Researcher: The target is a ferredoxin:thioredoxin reductase from Myxococcota, possibly one domain of it. This enzyme family passes electrons from ferredoxin to thioredoxin. The binder is a nanobody, and both chains are numbered sequentially from their first residue.

Target sequence: MASEVAKAKVRKFVETYAAKGPYGLYPEAPVVESVIDGLAENLEAHGKLYCPCVPIEDALARGRELVCPCTPHHDDIARQGHCDCSLFAAKDFVVLRRPVVKDGGNGGP

Starting nanobody sequence: QVQLQESGGGLVQPGGSLRLSCAASGSIEDFNLIGWYRQPPGKQREWVATIYRGGRTDYADSVKGRFAISRDNAKNTVYLQMNDLKPEDTAVYYCNALDLYEDSWGQGTQVTVSS

The predicted pose of the binder on its target:
């Protein structure tokens, strides 16, 4: 369980990072919040923003490569529009969904 | 608390070159990003280039192929090489360094591209 102080610090950093340069946040807020929570837990337990989307033993073994923002996030964003943890995305990234229409569309939210 | 000081700005003709420097008062090696921003006259500040921890760089479309960001960790300095300068590059240029604990800005250096 991460403290609210740790979560607030991580959220401020993540939001500031996304506001600078070519990236933004992943466009689904609940996903972003889940990743922020995991980062805050790793910050408190291990002293760094280790990626919460891999086993902690792997992140510790790879070190700085998997400290958020992790080294692969640049290539992942270029390839698929968002990083693997779905924290950061290209500013023009949208989640592919069918539009909801008045007469009942398919596959909508 | 790292302090940043930009230098190298000036007046240059279109097509010319300048190299900006951002000198830090302490280590820059562990910042997640160090970037250059610019504020053109009467406009909002805009992103120009970033160098990330690990050495990857990225650029705004308007400067790709003309500008190059680099750093020298031993000198705690980040550079912006600006080639083929255009009047629209006229701005105050700021450097910024960001990590979990700090979001530090310099005071800026003026670049003016005019014939």
């Amino acid at each position: 369980m991460a403290s609210e102080v740790a979560k607030a610090k991580v959220r401020k950093f993540v939001e500031t990072y996304a506001a600078k340069g070519p990236y933004g946040l992943y466009p689904e807020a609940p996903v972003v919040e889940s990743v922020i929570d995991g980062l805050a837990e790793n910050l408190e337990a291990h002293g760094k923003l280790y990626c919460p989307c891999v086993p902690i033993e792997d992140a510790l073994a790879r070190g700085r490569e998997l400290v958020c923002p992790c080294t692969p996030h640049h290539d992942d964003i270029a390839r698929q529009g968002h990083c693997d943890c779905s924290l950061f995305a290209a500013k023009d990234f949208v989640v592919l969904r069918r539009p909801v229409v008045k007469d009942g569309g398919n596959g909508g939210p | 608390q790292v302090q940043l000081q930009e230098s190298g700005g000036g007046l240059v003709q279109p097509g010319g070159s300048l190299r900006l420097s951002c000198a830090a008062s302490g280590s820059i090696e562990d910042f997640n990003l160090i970037g250059w921003y610019r504020q053109p006259p009467g406009k909002q500040r805009e992103w120009v280039a970033t160098i990330y921890r690990g050495g990857r760089t990225d650029y705004a479309d308007s400067v790709k192929g003309r500008f190059a960001i680099s750093r020298d960790n031993a000198k705690n300095t980040v550079y912006l090489q600006m080639n083929d300068l255009k009047p629209e590059d006229t701005a105050v240029y700021y450097c910024n360094a960001l990590d979990l604990y700090e979001d530090s800005w310099g005071q800026g250096t003026q670049v003016t591209v005019s014939s």

Researcher: The site on the target is a greasy patch (Phe13, Tyr17, Leu43, Leu49, Pro69) ringed by polar and charged residues: Lys9, Lys20, Arg64, Thr71, His73 and His74. How far can we trust what is said about it?

Modeller: Every structure here is a computed model, and every verdict on binding rests on a predicted score for the interface, not on a measurement. Whether any of these designs really binds is unknown. The starting nanobody is the current lead until a variant outranks it.

Researcher: The first variant pairs p.Asn32Leu in CDR1 with p.Leu98Tyr in CDR3. In the current lead, Asn32 packs against the target's Phe13 and Pro69, while Leu98 sits against Phe13, Thr16, Tyr17 and Lys20. What happens?

Modeller: The pair is predicted to destabilize the complex by a large margin, so the lead stands. Neither new side chain is placed with confidence, leaving no new contacts to read. Tyrosine's extra bulk and polarity may suit the greasy patch poorly, but the two swaps can't be separated.

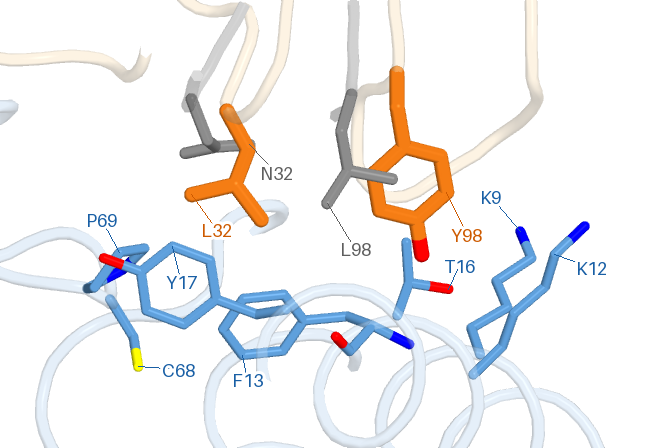
Close-up of p.Asn32Leu and p.Leu98Tyr near Phe13, Tyr17 and Pro69, with old side chains gray, new ones orange and target residues blue. Here and below, any dashes link polar atoms that lie close in one sampled model; some don't hold up in repeat predictions, and the text doesn't count them.

Researcher: Next come p.Asp58Asn in CDR2 and p.Leu100Ile in CDR3. Asp58 only grazes the target's Pro22. Leu100 packs on Lys9, Phe13, Leu43 and Leu49.

Modeller: Predicted affinity is lower, and neither swap is kept. Asn58 still just grazes Pro22. Ile100 keeps Lys9, Phe13 and Leu49, adds Val10 and gives up Leu43. Losing that greasy contact may contribute, though the pairing hides which swap matters.

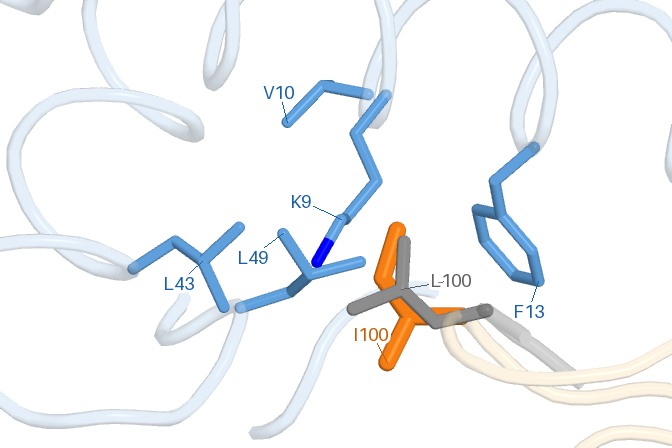
Close-up of p.Leu100Ile near Lys9, Val10, Phe13, Leu43 and Leu49.

Researcher: What about p.Asn32His with p.Tyr52Phe? Asn32 rests on Phe13 and Pro69, and Tyr52, in CDR2, packs on the target's Tyr17 and His74.

Modeller: This variant is strongly disfavored by the calculation, and the lead is unchanged. Neither His32 nor Phe52 has a reliable modelled position, so the contacts offer no explanation.

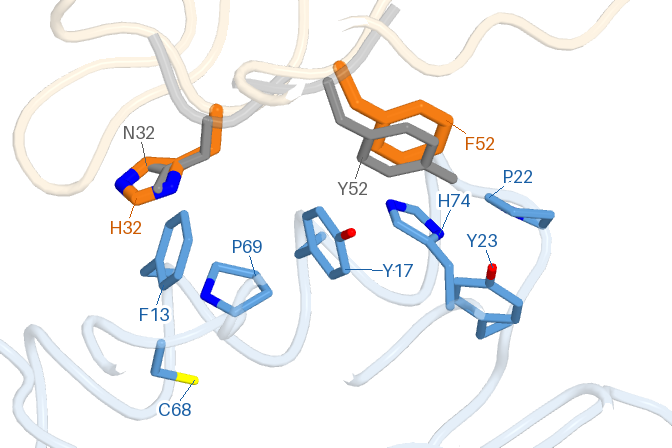
Close-up of p.Tyr52Phe and p.Asn32His near Phe13, Tyr17, Pro69 and His74.

Researcher: Now p.Arg53Ser in CDR2 together with p.Leu100Ile. Arg53 packs on the target's Arg64 and Val67, and its side chain hydrogen-bonds to the backbone of Val67. Leu100 has the contacts described before.

Modeller: Predicted binding is improved, and both swaps enter the current lead. Ser53 merely brushes Arg64 and Val67, while Ile100 packs on Lys9, Val10, Leu43 and Leu49. Elsewhere, Asn32 gains a hydrogen bond to the backbone of Cys68, and Tyr52 gains one to Tyr17. Removing a positive charge beside Arg64 may help, but the credit belongs to the pair.

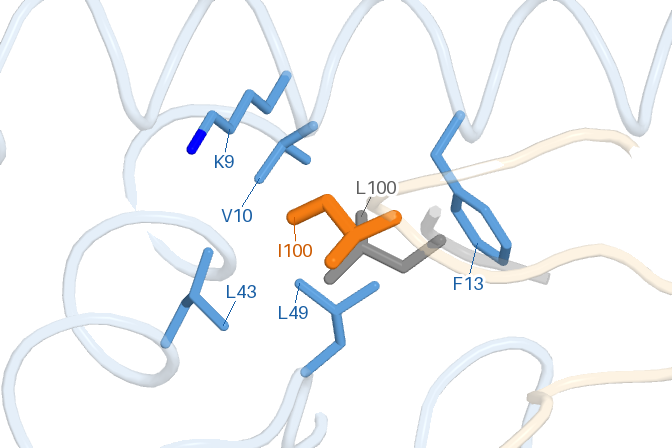
Close-up of p.Leu100Ile near Lys9, Val10, Phe13, Leu43 and Leu49.

Researcher: On that lead, try p.Tyr52Ile alone. Tyr52 now hydrogen-bonds to the target's Tyr17 and packs on Tyr17, Pro69, His73 and His74.

Modeller: Predicted binding is essentially unchanged, so Tyr52 stays. Ile52 packs on Pro69, Thr71 and His73, without the hydrogen bond. Its greasy contacts may roughly make up for what the tyrosine loses.

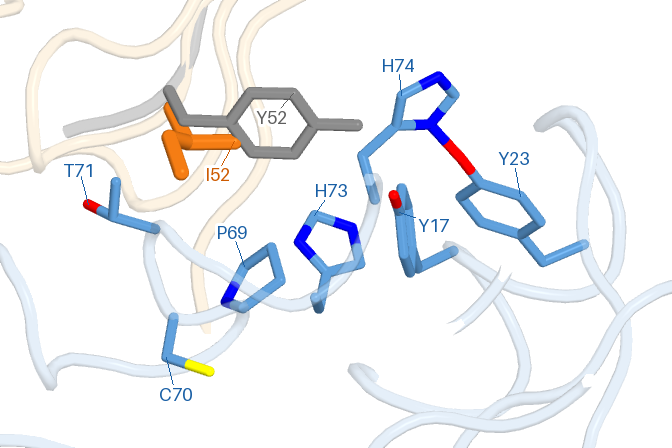
Close-up of p.Tyr52Ile near Tyr17, Pro69, Thr71, His73 and His74.

Researcher: Then p.Arg56Asp, also in CDR2. Arg56 packs on the target's His74 and forms a salt bridge with Asp75. The swap reverses the charge.

Modeller: The swap is predicted to stabilize the complex, and it joins the current lead. Asp56 gives up the salt bridge but hydrogen-bonds to both Thr71 and His74 and packs on them. A short acidic side chain probably suits that polar pair better.

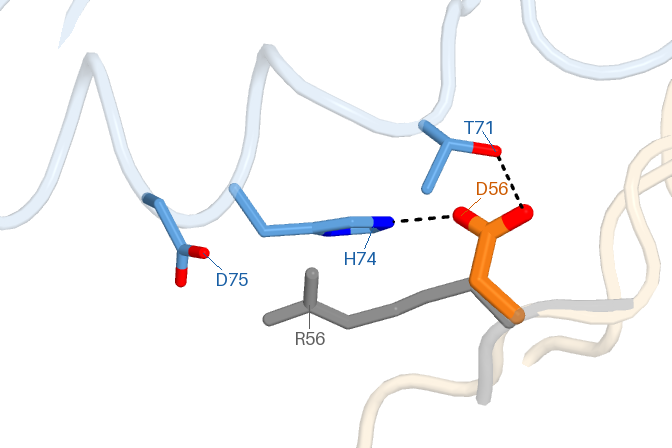
Close-up of p.Arg56Asp near Thr71, His74 and Asp75.

Researcher: The next variant joins p.Tyr52Ser and p.Ser53Gln. Tyr52 spans Tyr17, Pro69, His73 and His74, while Ser53 only brushes Arg64 and Val67.

Modeller: It is predicted to bind much more weakly, and the lead holds. Ser52 barely reaches Pro69. Gln53 does pack on Arg64 and Val67, but Leu33 loses Phe13 and Asp56 loses its hydrogen bond to Thr71. The likely reason is the loss of tyrosine's large aromatic surface, though Gln53 can't be ruled out.

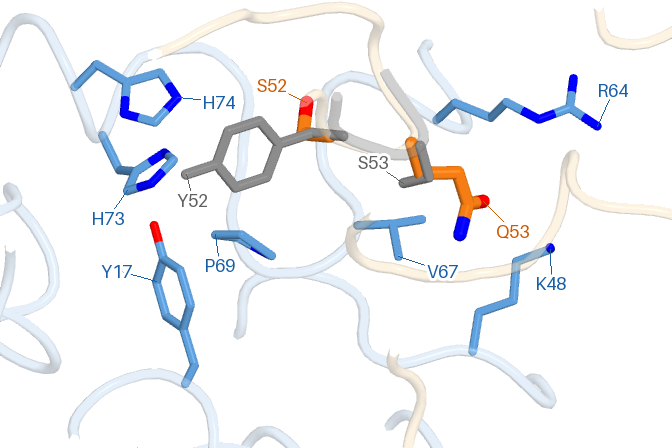
Close-up of p.Tyr52Ser and p.Ser53Gln near Tyr17, Arg64, Val67, Pro69 and His74.

Researcher: How about p.Asp56His with p.Ile100Leu? Asp56 hydrogen-bonds to Thr71 and His74, and Ile100 packs on Lys9, Val10, Leu43 and Leu49.

Modeller: Predicted affinity is far lower, so neither is carried forward. His56 packs on His74 but makes no hydrogen bond. Leu100 trades Val10 for Phe13. Asn32 also loses its bond to the Cys68 backbone. Losing Asp56's hydrogen bonds is a plausible cause, not an isolated one.

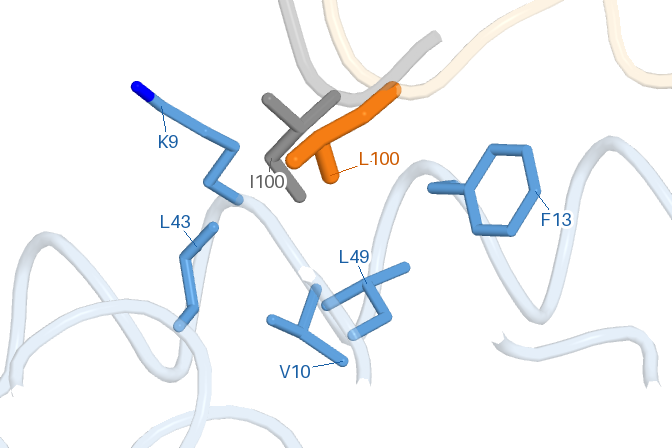
Close-up of p.Ile100Leu near Lys9, Val10, Phe13, Leu43 and Leu49.

Researcher: In CDR3, consider p.Asn96Phe. Asn96 hydrogen-bonds to the target's Lys20.

Modeller: The swap is disfavored by the calculation, and Asn96 remains. Phe96 packs on Lys20, but its side chain can't hydrogen-bond to it. The salt bridge between the binder's Asp103 and Lys20 disappears as well. Lys20 probably needs polar or acidic partners more than an aromatic one.

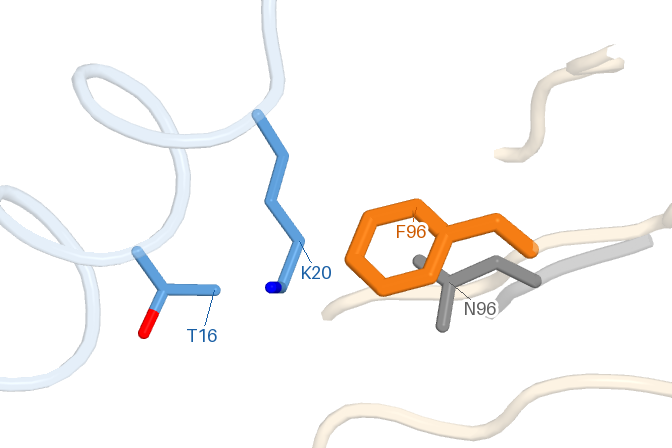
Close-up of p.Asn96Phe near Thr16 and Lys20.

Researcher: And p.Tyr101Asn, further along CDR3? Tyr101 only skims the target's Lys9.

Modeller: The calculation sees no real change, so the lead keeps Tyr101. Asn101 hydrogen-bonds to Lys9 and Ile100 picks up Phe13, but Asp58 stops packing on His74. These gains and losses may cancel.

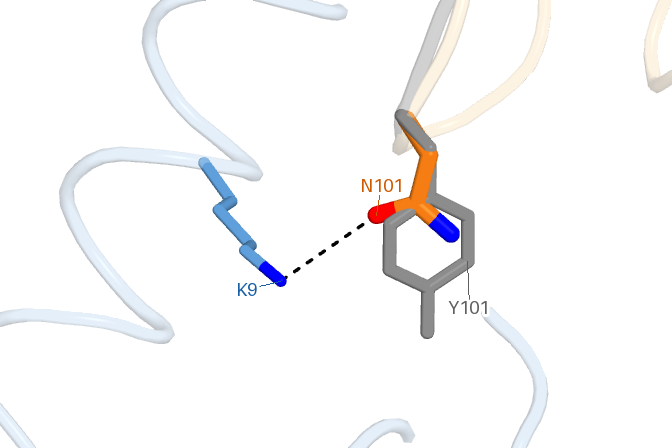
Close-up of p.Tyr101Asn near Lys9.

Researcher: Now p.Asp58Asn with p.Asp99Ser. In this lead Asp58 hydrogen-bonds to the target's Tyr23 and His74 and packs on His74. Asp99, in CDR3, just touches Phe13.

Modeller: This variant is predicted to bind more tightly, and both swaps are carried forward. Asn58 keeps the Tyr23 hydrogen bond and the packing on His74, but not the His74 hydrogen bond. Ser99 still just touches Phe13. Asp30 even loses salt bridges to Lys48 and Arg64, so the contacts don't explain the gain, and neither swap can claim it alone.

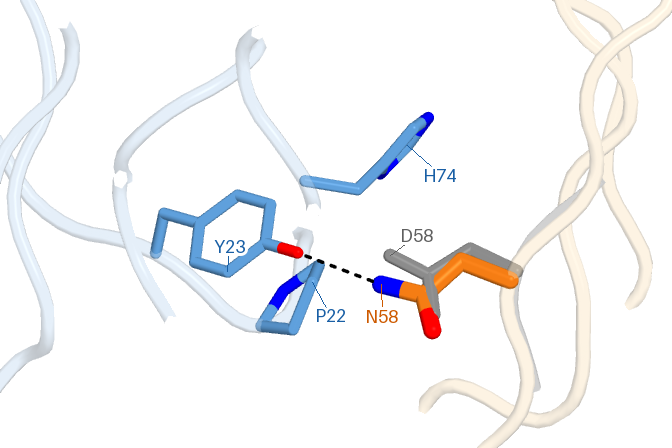
Close-up of p.Asp58Asn near Pro22, Tyr23 and His74.

Researcher: What does p.Asp56Arg do in this lead? It puts the original arginine back where Asp56 bonds to Thr71 and His74.

Modeller: It is predicted to destabilize the complex, so Asp56 stays. Arg56 packs on His74 and regains the salt bridge to Asp75, but loses both hydrogen bonds. As a single swap, it supports the idea that those bonds are worth more here than the salt bridge.

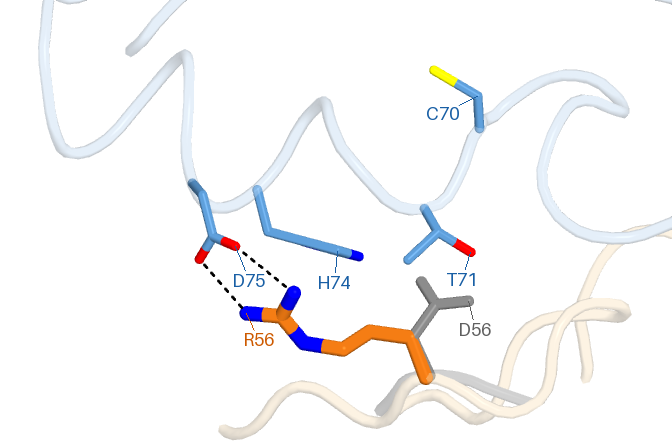
Close-up of p.Asp56Arg near Thr71, His74 and Asp75.

Researcher: Next, p.Asp56Tyr alongside p.Ile100Leu. Asp56 has the same partners, and Ile100 now packs on Phe13, Leu43 and Leu49.

Modeller: Predicted binding is reduced, and the lead is kept. Tyr56 still packs on Thr71 and His74 but has no hydrogen bond to either. Leu100 packs on Lys9, Val10, Leu43 and Leu49, losing Phe13. The missing hydrogen bonds may be the cause, but position 100 also changes.

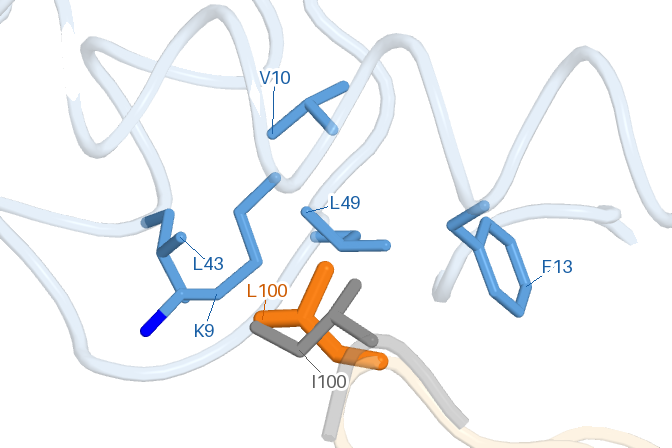
Close-up of p.Ile100Leu near Lys9, Val10, Phe13, Leu43 and Leu49.

Researcher: And p.Asp56Leu combined with p.Asn58Asp? Asp56 bonds to Thr71 and His74, while Asn58 bonds to Tyr23 and packs on His74.

Modeller: The calculation puts this variant below the lead, with lower predicted affinity, so both swaps are dropped. Leu56 packs on the same two residues, and Asp58 regains a hydrogen bond to His74. Leucine's side chain can't hydrogen-bond, which probably counts against it, though reverting position 58 may matter too.

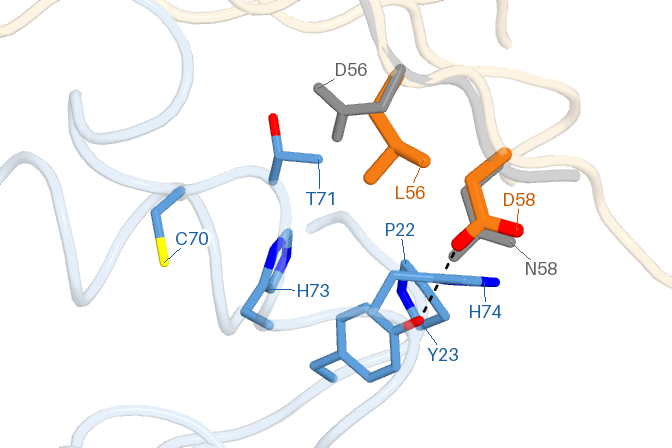
Close-up of p.Asn58Asp and p.Asp56Leu near Tyr23, Thr71 and His74.

Researcher: Consider p.Leu33Ile in CDR1 with p.Asn96Trp in CDR3. Leu33 packs on the target's Phe13, Tyr17 and Pro69, and Asn96 hydrogen-bonds to Lys20.

Modeller: The complex is predicted to be far less stable, and the lead stays put. Ile33 keeps all three contacts. Trp96 packs on Thr16 and Lys20 without the hydrogen bond, and Asn58 no longer packs on His74. The lost bond to Lys20 is the likelier culprit, but the pair leaves doubt.

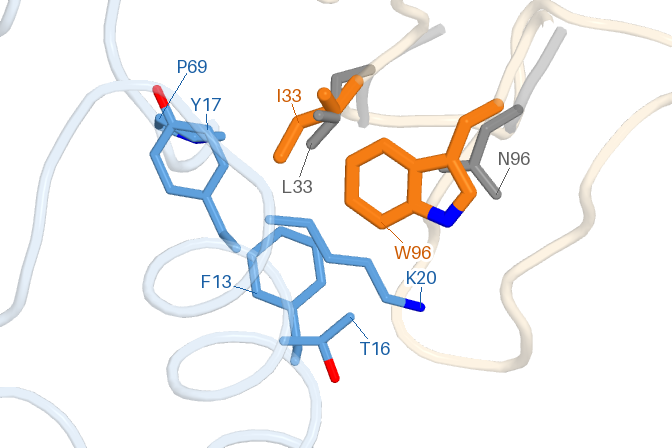
Close-up of p.Leu33Ile and p.Asn96Trp near Phe13, Tyr17, Lys20 and Pro69.

Researcher: Then p.Asp30Pro in CDR1 with p.Tyr52Lys. Asp30 has no steady target contact in this lead, while Tyr52 bonds to Tyr17 and packs on Tyr17, Pro69, His73 and His74.

Modeller: The calculation strongly disfavors it, and neither swap is adopted. Lys52 hydrogen-bonds to Thr71 and to the backbones of Val67 and Pro69, yet packs only on Pro69. Pro30 touches nothing steadily. Losing the aromatic packing probably outweighs the new bonds, though Pro30 could also contribute.

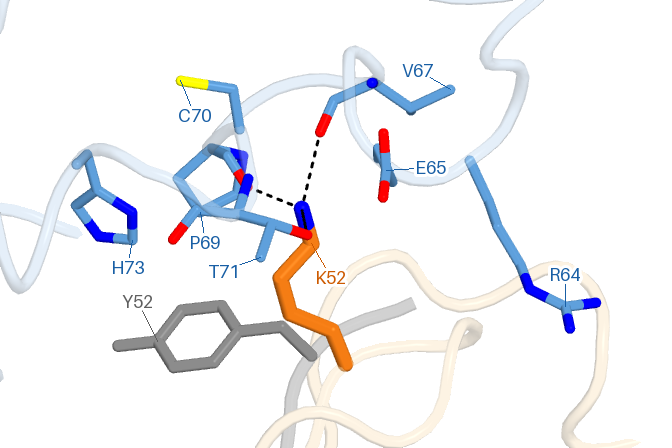
Close-up of p.Tyr52Lys near Val67, Pro69, Thr71 and His73.

Researcher: What of p.Ser99Ile? Ser99 barely meets the target's Phe13.

Modeller: It is predicted to bind more weakly, so Ser99 is retained. Ile99 gets no closer to Phe13. Around it, Leu33 loses Phe13 and Asn58 loses His74, while Tyr101 gains packing on Lys9. With contacts moving both ways, the cause is unclear.

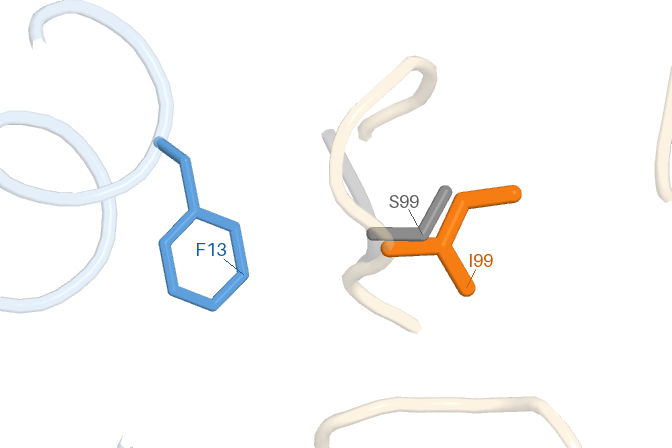
Close-up of p.Ser99Ile near Phe13.

Researcher: And p.Thr57Ser in CDR2, where Thr57 has no steady target contact?

Modeller: Predicted binding is unchanged, and Thr57 stays. Ser57 doesn't touch the target steadily either, which fits the flat result.

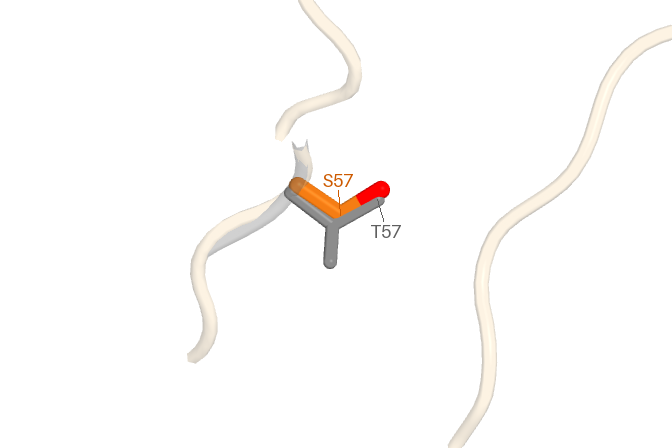
Close-up of p.Thr57Ser, with no target residue close enough to be drawn.

Researcher: Now p.Leu33Phe alone, at the residue that packs on Phe13, Tyr17 and Pro69.

Modeller: Predicted affinity is about the same, so the lead keeps Leu33. Phe33 packs on the same three residues, while Leu98 loses Tyr17. Both side chains are greasy, which probably explains the tolerance.

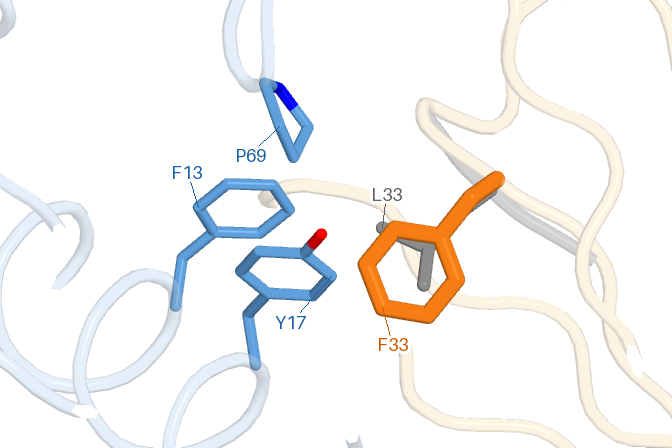
Close-up of p.Leu33Phe near Phe13, Tyr17 and Pro69.

Researcher: Where does that leave the overall best?

Modeller: It is the lead formed by p.Asp58Asn and p.Asp99Ser on top of p.Arg53Ser, p.Leu100Ile and p.Arg56Asp. Its predicted binding is far better than the starting design's, and its modelled interface is confident.

Overall best nanobody sequence: QVQLQESGGGLVQPGGSLRLSCAASGSIEDFNLIGWYRQPPGKQREWVATIYSGGDTNYADSVKGRFAISRDNAKNTVYLQMNDLKPEDTAVYYCNALSIYEDSWGQGTQVTVSS

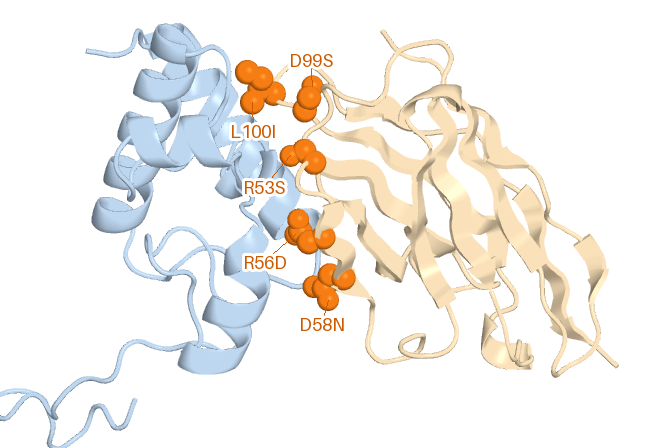
The whole final complex, target pale blue and binder pale orange, with the side chains that differ from the start as orange spheres.

Researcher: So what does this target want from a binder?

Modeller: The predictions favor a greasy centre with a polar rim. For the centre, Leu33, Leu98 and Ile100 cover Phe13, Tyr17, Leu43, Leu49 and Pro69. Phenylalanine also serves at 33, while the choice between leucine and isoleucine at 100 is never tested alone. Tyr52 adds broad aromatic contact. Isoleucine matches it, but serine, lysine and phenylalanine appear only in pairs that fall far behind.

At the rim, position 56 gives the clearest lesson: a short acid that hydrogen-bonds to Thr71 and His74. Arginine ranks lower in a direct test, and histidine, tyrosine and leucine do so in pairs. Lys20 favors a polar Asn96, with Asp103 as its salt-bridge partner, though position 103 is never varied. Asn58, bonded to Tyr23, and the small Ser53 belong to improved pairs, so their own shares are unknown.

The predictions advise against large aromatics at 96, isoleucine at 99 and, less certainly, arginine at 53 beside Arg64. Asn32 is best left alone, since both variants that change it fall sharply, though each carries a second swap.